# Fitting an antibody to an archaeal ArsR regulator

A tryptophan on a beta strand marks this site, with arginines, acidic loops and helical surface nearby. The target is an archaeal ArsR family transcriptional regulator, and the binder is an antibody Fv, numbered sequentially along each chain. However plausible, the structures and binding effects here are computed, not measured.

Target: MAKTLTEPDAERFVIELLRMRGPMTTREIEEIAQKEGKRCPDETVLFLTKLRSKGIIKGEISEERRGWVWSI

Starting design: VH: EVQLVQSGAEVKKPGSSVKVSCKASGYTFSNYGISWVRQAPGQGLEWMGVIARVFGITNYAQKFQGRVTITADESTSTAYMELSSLRSEDTAVYYCARDPGFEQPGPDYWGQGTLVTVSS VL: NFMLTQPHSVSESPGKTVTISCTRSSGDIRLGGVQWYQQRPGSAPTTVIYDDDKRPSGVPDRFSGSIDSSSNSASLTISGLKTEDEADYYCQSFERKEIIYVFGGGTKLTVL

Structure prediction before any mutation:
């Protein structure tokens, strides 16, 4: 049963993940959040896009990964 | 329930322009893109372009570059497609469709279509 | 740009199974992904398969999608054919870097 994180907690969670693991796809971030019983406050891709628009994380489209790859 | 409702049929003369509207409901409009796809009589589906401001994109098929403009008004949840310098071969049904974006690219819900007839 | 090639028409009897192919001319079809649309006469298209092999809610499980990477192609398979399945079917694929959507030419399915 996943708990929806607040925006600050979700931001911190994502930043720590990317620092620890390096670049990750949206699906990979979702999978780790779910294993820890956590959810982003919106659809994961939309939340990550919001962080990208604020300059908090980077995001690049990958044909090979069929979507976004997120990084610090 | 996701709905896309398009403006009514139009008859146009060659050289003029048409602007078709697509009003969305049943979802958060700003979270999705809108693709435009046309179908000439007896022919297949032809992608024209997409707008997805959530991802910072507007892109057009090369064939329509310079003649098509796709816009959106988030305050009214309405997308628009304008096609200029109309020719008889532009006679087609024009569809708008919701587009989830890069991770699931392509129409998922379609409008009812708008017939545009170009005749002299 | 790339092309998606479909047979122009296929036909089969009620209760039987039909497969409609969709071959991508360049770029790996596994990376571009595939949607399938059904269009009945006079109607807008509707999605029957998305993301290669997934069915939207309300689409019967007799519709299935698959990818054959060795031939760079996708297939839509319809088992237990019904007369209401008579329609045009389109595949669609995508190239993310260029933001290009391509539809196949369409396949007319006749249920005899």
């Amino acid at each position: 049963m996943a708990k929806t994180l607040t925006e600050p907690d979700a931001e911190r969670f994502v930043i720590e993940l990317l620092r620890m693991r390096g670049p990750m796809t949206t699906r990979e971030i979702e999978e780790i959040a779910q294993k820890e019983g956590k959810r982003c406050p919106d659809e994961t891709v939309l939340f990550l896009t919001k962080l990208r628009s604020k300059g908090i994380i980077k995001g690049e489209i990958s044909e090979e990964r069929r979507g976004w790859v997120w990084s610090i | 329930e996701v709905q896309l409702v398009q403006s009514g049929a139009e008859v146009k003369k060659p050289g003029s322009s048409v602007k078709v509207s697509c009003k969305a409901s049943g979802y958060t409009f700003s979270n999705y893109g809108i693709s435009w796809v046309r179908q000439a009589p007896g022919q297949g589906l032809e992608w024209m372009g997409v707008i997805a401001r959530v991802f910072g994109i507007t892109n057009y098929a090369q064939k329509f570059q310079g003649r098509v403009t796709i816009t959106a008004d988030e305050s009214t949840s309405t997308a628009y497609m304008e096609l200029s310098s109309l020719r008889s071969e532009d006679t087609a049904v024009y569809y708008c469709a919701r587009d989830p974006g890069f991770e699931q690219p392509g129409p998922d819900y379609w409008g009812q279509g708008t017939l545009v007839t170009v005749s002299s | 740009n790339f092309m998606l090639t479909q047979p122009h028409s296929v036909s089969e009897s009620p209760g039987k199974t039909v497969t409609i192919s969709c071959t991508r001319s360049s770029g790996d079809i596994r990376l571009g992904g595939v949607q399938w649309y059904q269009q009945r006469p006079g109607s807008a298209p509707t999605t029957v398969i998305y993301d290669d092999d997934k069915r939207p809610s309300g689409v019967p499980d007799r519709f299935s999608g698959s990818i054959d990477s060795s031939s760079n192609s996708a297939s839509l398979t319809i088992s237990g054919l019904k007369t209401e399945d008579e329609a045009d079917y389109y595949c669609q694929s995508f190239e993310r870097k260029e933001i290009i959507y391509v539809f196949g030419g369409g396949t007319k399915l006749t249920v005899l």

Each variant is made from and compared with the parent, the best design so far.

## 1. Light-chain Gly33

Problem: What does histidine in place of Gly33 do in CDR-L1?

Solution: Predicted binding is much weaker. Glycine only grazes target Arg66, and the variant cannot be placed reliably. There may be no room for a ring.

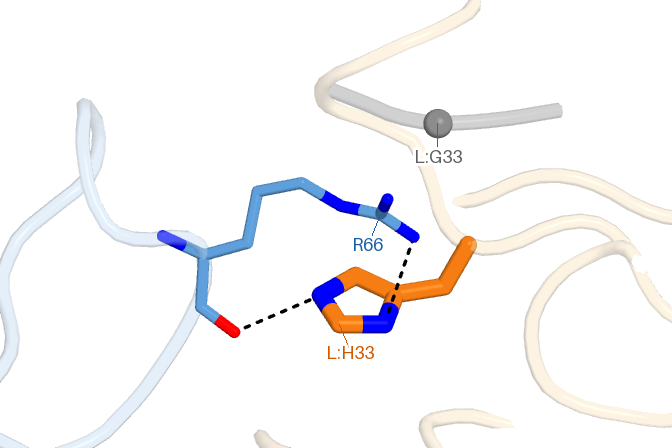
Histidine (orange) in place of light-chain Gly33 (gray), with target Arg66 (blue). Throughout, dashed lines are the polar contacts of just the one model drawn; the description keeps to bonds found in a majority of the models.

## 2. Light-chain Arg96

Problem: How does isoleucine in place of Arg96 fare in CDR-L3?

Solution: It gives weaker predicted binding. Arginine lies against target Ile61 and, despite their shared charge, Arg66, and makes backbone-mediated hydrogen bonds with Glu63 and Arg66. Isoleucine may lack the reach, though its pose is uncertain.

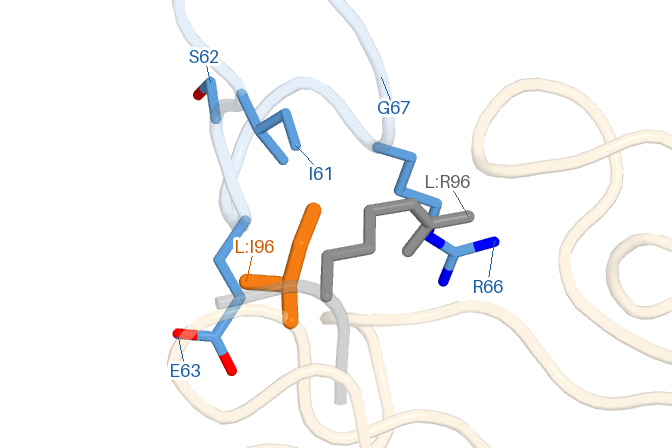
Isoleucine in place of light-chain Arg96, with target Ile61, Glu63 and Arg66.

## 3. Heavy-chain Asn31

Problem: What follows from alanine in place of Asn31 in CDR-H1?

Solution: Predicted binding is stronger, and this variant becomes the parent. Asparagine touches target Leu46, while alanine touches Glu43 too. Heavy-chain Val54 and Phe55 gain contact with target Thr49 and Val45 respectively, although heavy-chain Glu103 loses its packing against target Trp68. A small side chain may let the heavy chain settle against the helix.

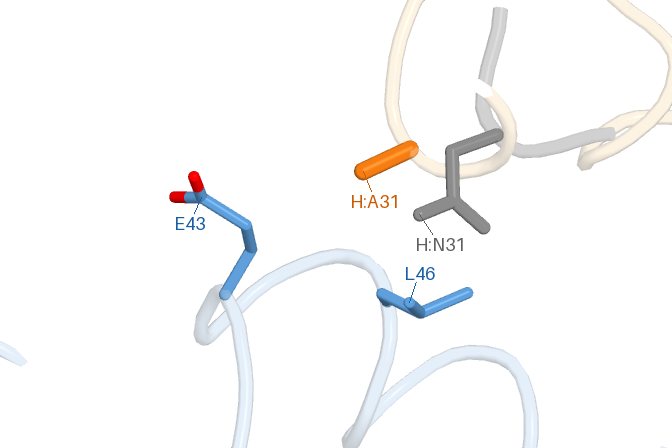
Alanine in place of heavy-chain Asn31, with target Glu43 and Leu46.

## 4. Light-chain Arg96

Problem: Does asparagine in place of Arg96 suit this parent?

Solution: Predicted binding is far weaker. No dependable pose emerges, but a short polar side chain probably cannot span target Ile61 and Arg66 as arginine does.

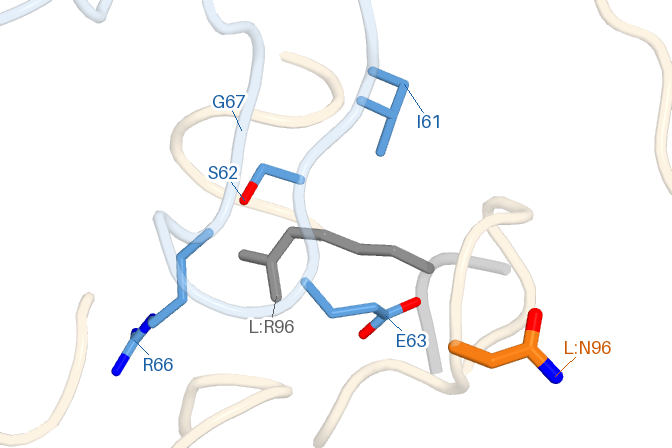
Asparagine in place of light-chain Arg96, overlaid on the parent's pose, with target Ile61 and Arg66.

## 5. Light-chain Arg96

Problem: How does isoleucine in place of Arg96 fare alongside heavy-chain Ala31?

Solution: Again, predicted binding is weaker. Isoleucine keeps target Ile61 and adds Glu63 but gives up Arg66, and light-chain Lys97 loses its backbone hydrogen bond to target Glu63. Removing the charge repulsion apparently does not repay the shorter reach.

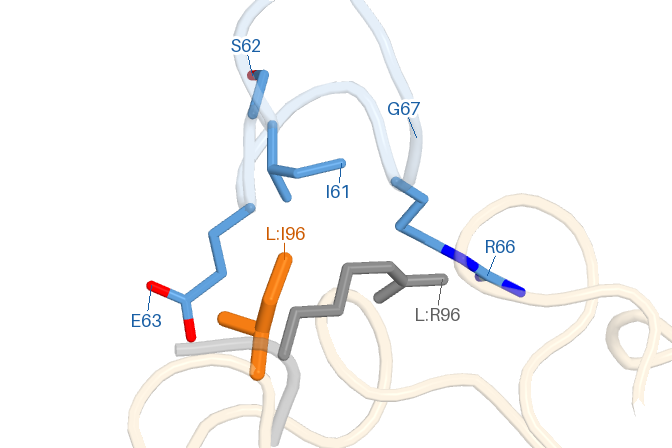
Isoleucine in place of light-chain Arg96, with target Ile61, Glu63 and Arg66.

## 6. Heavy-chain Tyr32

Problem: What happens with leucine in place of Tyr32 in CDR-H1?

Solution: The edit makes predicted binding much weaker. Tyrosine rests against target Glu43, whereas leucine finds no lasting partner. Contacts elsewhere with target Val45, Ile61 and Glu63 also go, suggesting that the ring helps seat both chains.

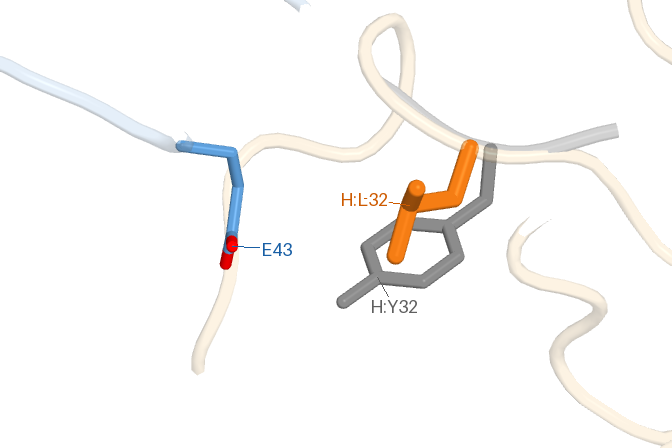
Leucine in place of heavy-chain Tyr32, with target Glu43.

## 7. Light-chain Asp51

Problem: What does phenylalanine in place of Asp51 do in CDR-L2?

Solution: Far weaker binding is predicted. Aspartate forms salt bridges with target Arg27 and Arg66. The variant's pose is unresolved, but a bulky neutral ring cannot supply that charge pairing.

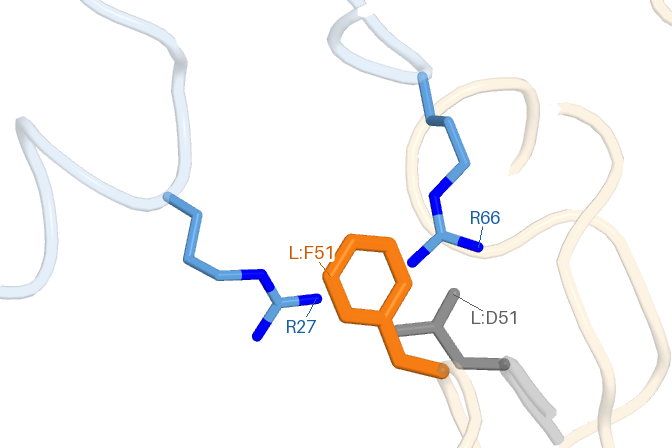
Phenylalanine in place of light-chain Asp51, with target Arg27 and Arg66.

## 8. Light-chain Asp52

Problem: What about glycine in place of Asp52, next door?

Solution: Predicted binding is weaker. The salt bridge to target Arg66 disappears, glycine makes no stable contact, and light-chain Asp51 loses its bridge to target Arg27. The aspartates seem to work together.

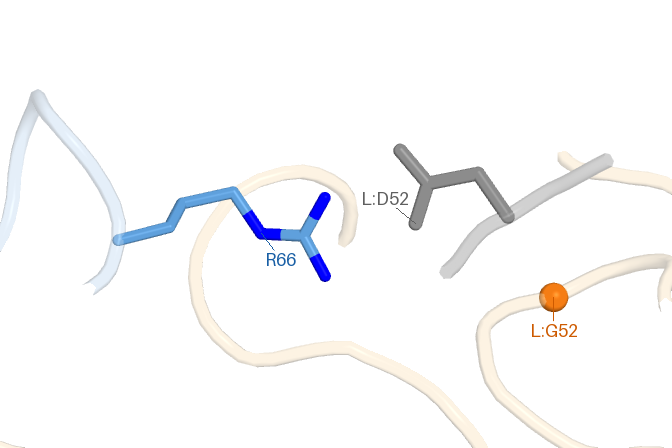
Glycine in place of light-chain Asp52, with target Arg66.

## 9. Heavy-chain Ala31

Problem: How does arginine in place of Ala31 compare?

Solution: Binding is predicted to be weaker. Arginine keeps target Leu46 and trades contact with Glu43 for a salt bridge to Asp42. However, the Val54 and Phe55 contacts that the heavy chain gains with alanine vanish, as does the bridge from light-chain Asp51 to target Arg27. The added bulk probably disturbs the wider fit.

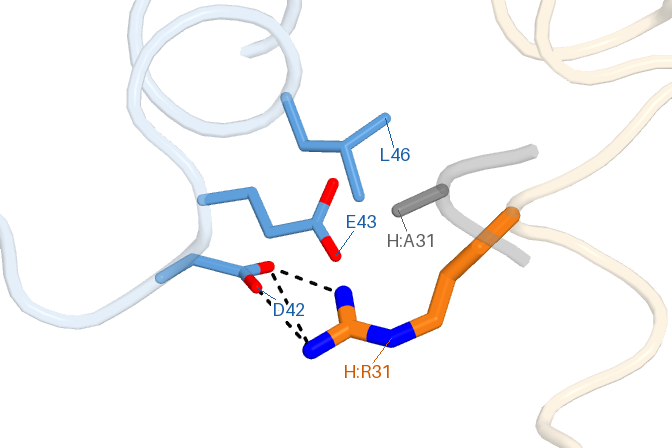
Arginine in place of heavy-chain Ala31, with target Asp42, Glu43 and Leu46.

## 10. Light-chain Arg96

Problem: What happens with tyrosine in place of Arg96?

Solution: Predicted binding is stronger, so the edit is carried forward. Tyrosine keeps contact with target Ile61 and Arg66 and adds Glu63, although light-chain Lys97 loses its hydrogen bond there. The large neutral ring likely preserves arginine's reach without repelling target Arg66.

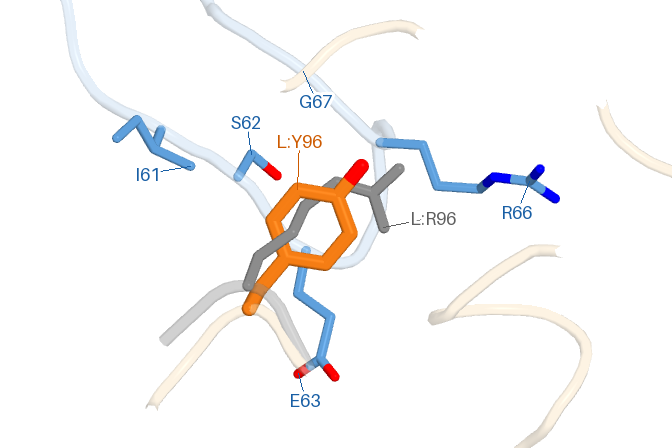
Tyrosine in place of light-chain Arg96, with target Ile61, Glu63 and Arg66.

## 11. Light-chain Glu95

Problem: What does isoleucine in place of Glu95 do in CDR-L3?

Solution: Predicted binding is about the same, and the parent stays. The edit removes a negative charge near target Glu63, but isoleucine makes no lasting contact. That repulsion seems to cost little.

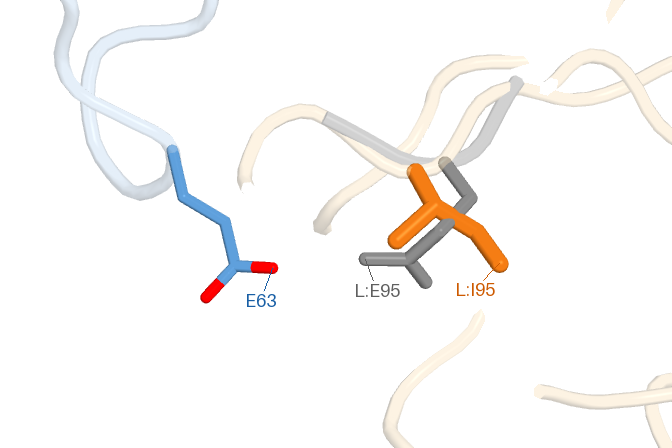
Isoleucine in place of light-chain Glu95, with target Glu63.

## 12. Light-chain Arg30

Problem: How does aspartate in place of Arg30 fare in CDR-L1?

Solution: Predicted binding hardly changes, so arginine remains. Both residues hydrogen-bond to target Arg66 through their own backbone, which may explain why reversing the charge is tolerated.

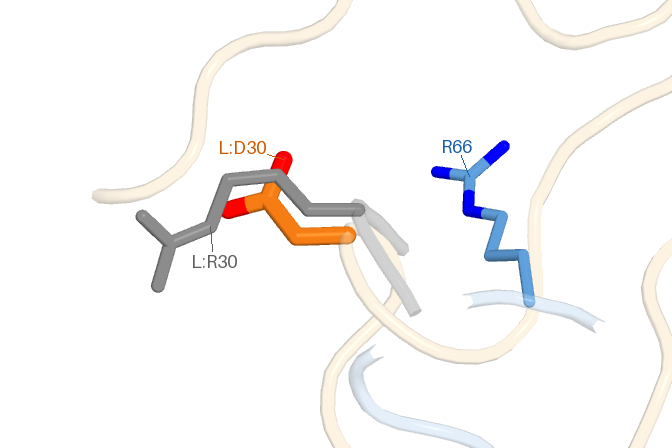
Aspartate in place of light-chain Arg30, with target Arg66.

## 13. Light-chain Leu31

Problem: What follows from lysine in place of Leu31 in CDR-L1?

Solution: Predicted binding is similar, and the edit is not kept. Lysine retains leucine's contact with target Glu63 and adds a salt bridge to Glu64. The cost of taking water from the charges may offset their attraction.

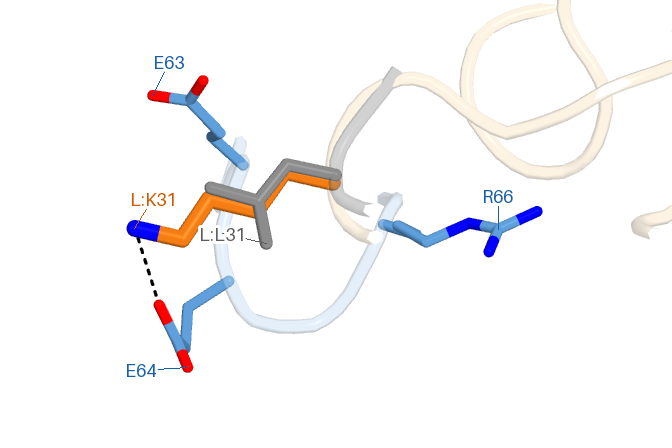
Lysine in place of light-chain Leu31, with target Glu63, Glu64 and Arg66.

## 14. Heavy-chain Phe102

Problem: Does histidine in place of Phe102 suit CDR-H3?

Solution: Predicted binding becomes much weaker. Phenylalanine nestles against target Ile61 and Trp68, while histidine offers only a backbone-to-backbone hydrogen bond with Trp68. Heavy-chain Glu103 also loses its hydrogen bond to target Thr26. This hydrophobic patch appears to need a nonpolar ring.

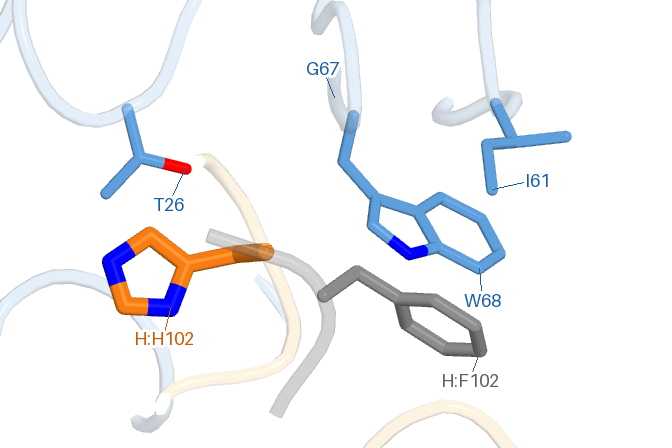
Histidine in place of heavy-chain Phe102, with target Thr26, Ile61 and Trp68.

## 15. Heavy-chain Glu103

Problem: What does glutamine in place of Glu103 do in CDR-H3?

Solution: Weaker binding is predicted. Glutamine keeps the contacts with target Arg27 but loses glutamate's hydrogen bonds to target Thr26 and the Trp68 backbone. Since the two are similar in size, the carboxylate probably matters.

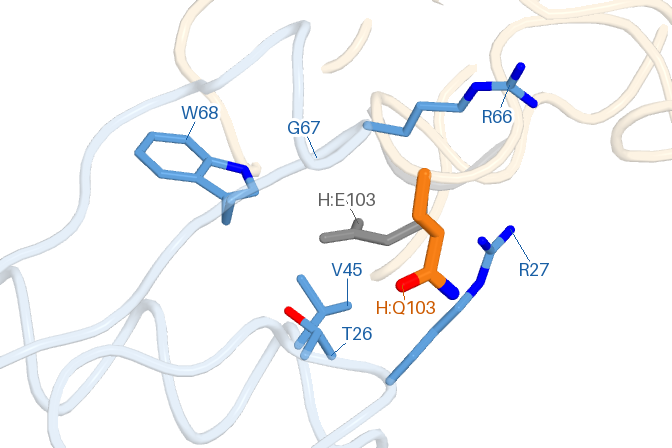
Glutamine in place of heavy-chain Glu103, with target Thr26, Arg27 and Trp68.

## 16. Light-chain Tyr96

Problem: How does serine in place of Tyr96 compare?

Solution: Predicted binding is far weaker. Serine only brushes target Ile61 and Glu63 and misses Arg66, all of which tyrosine covers. Reach again seems important here.

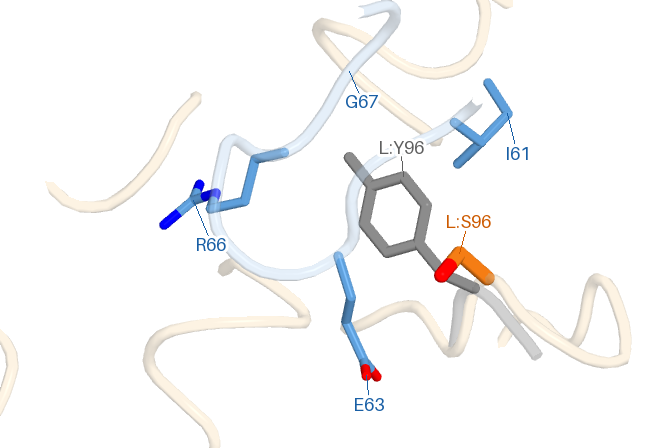
Serine in place of light-chain Tyr96, with target Ile61, Glu63 and Arg66.

## 17. Heavy-chain Glu103

Problem: What happens with isoleucine in place of Glu103?

Solution: This variant has much weaker predicted binding. Isoleucine keeps the backbone hydrogen bond to target Arg27 and meets Val45, but loses the bonds to Thr26 and Trp68. A hydrocarbon side chain presumably leaves those polar groups unsatisfied.

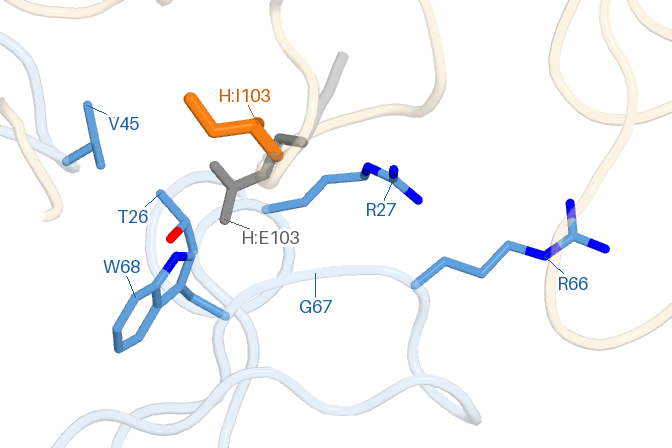
Isoleucine in place of heavy-chain Glu103, with target Thr26, Arg27, Val45 and Trp68.

## 18. Heavy-chain Gly101

Problem: How does valine in place of Gly101 fare in CDR-H3?

Solution: Predicted binding is stronger, and the edit is kept. Neither residue touches the target consistently. Light-chain Leu31 gains contact with target Glu64, while light-chain Asp51 loses its bridge to target Arg66. These contacts do not explain the gain, though valine might stiffen the loop.

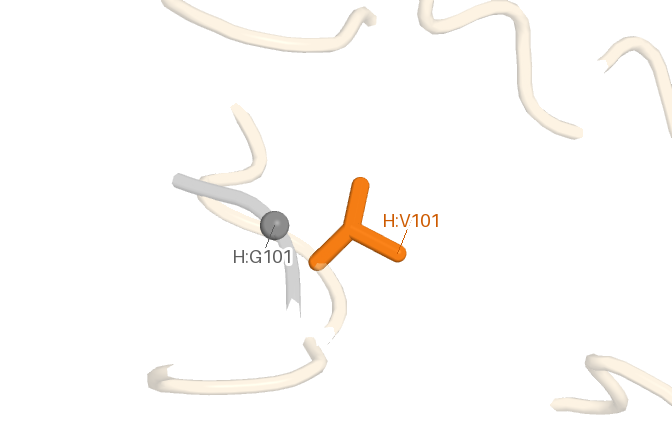
Valine in place of heavy-chain Gly101, with no target residue close enough to draw.

## What this target wants

The best design is variant 18, carrying heavy-chain Ala31 and Val101 and light-chain Tyr96. Its predicted binding is far stronger than the starting design's, and its interface is modelled with confidence.

Final design: VH: EVQLVQSGAEVKKPGSSVKVSCKASGYTFSAYGISWVRQAPGQGLEWMGVIARVFGITNYAQKFQGRVTITADESTSTAYMELSSLRSEDTAVYYCARDPVFEQPGPDYWGQGTLVTVSS VL: NFMLTQPHSVSESPGKTVTISCTRSSGDIRLGGVQWYQQRPGSAPTTVIYDDDKRPSGVPDRFSGSIDSSSNSASLTISGLKTEDEADYYCQSFEYKEIIYVFGGGTKLTVL

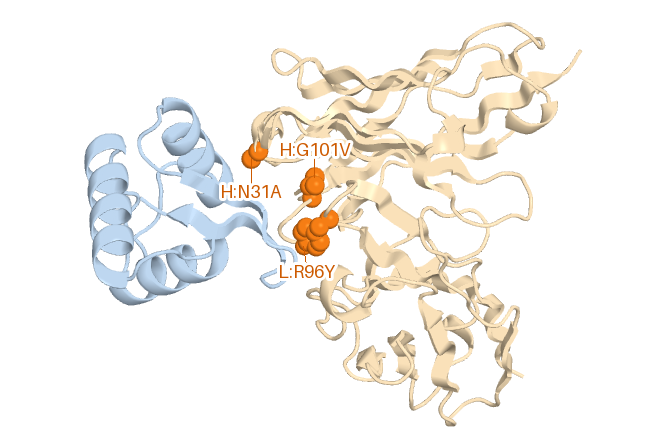
The final complex, with the target pale blue, the binder pale orange and the changed side chains as orange spheres.

In the heavy chain, the predictions favor a nonpolar ring at 102 against target Ile61 and Trp68, and glutamate at 103 to hydrogen-bond with target Thr26 and the Trp68 backbone. They also favor a small residue at 31 and tyrosine at 32, both beside target Glu43, and valine over glycine at 101.

In the light chain, they favor aspartates at 51 and 52 facing target Arg27 and Arg66, and a large neutral ring at 96 spanning target Ile61, Glu63 and Arg66. Light-chain positions 30, 31 and 95 tolerate the charge changes tried.

The predictions argue against bulk at light-chain 33 or heavy-chain 31, shorter side chains at light-chain 96, and giving up the key rings or carboxylates. An added salt bridge alone does not ensure stronger predicted binding.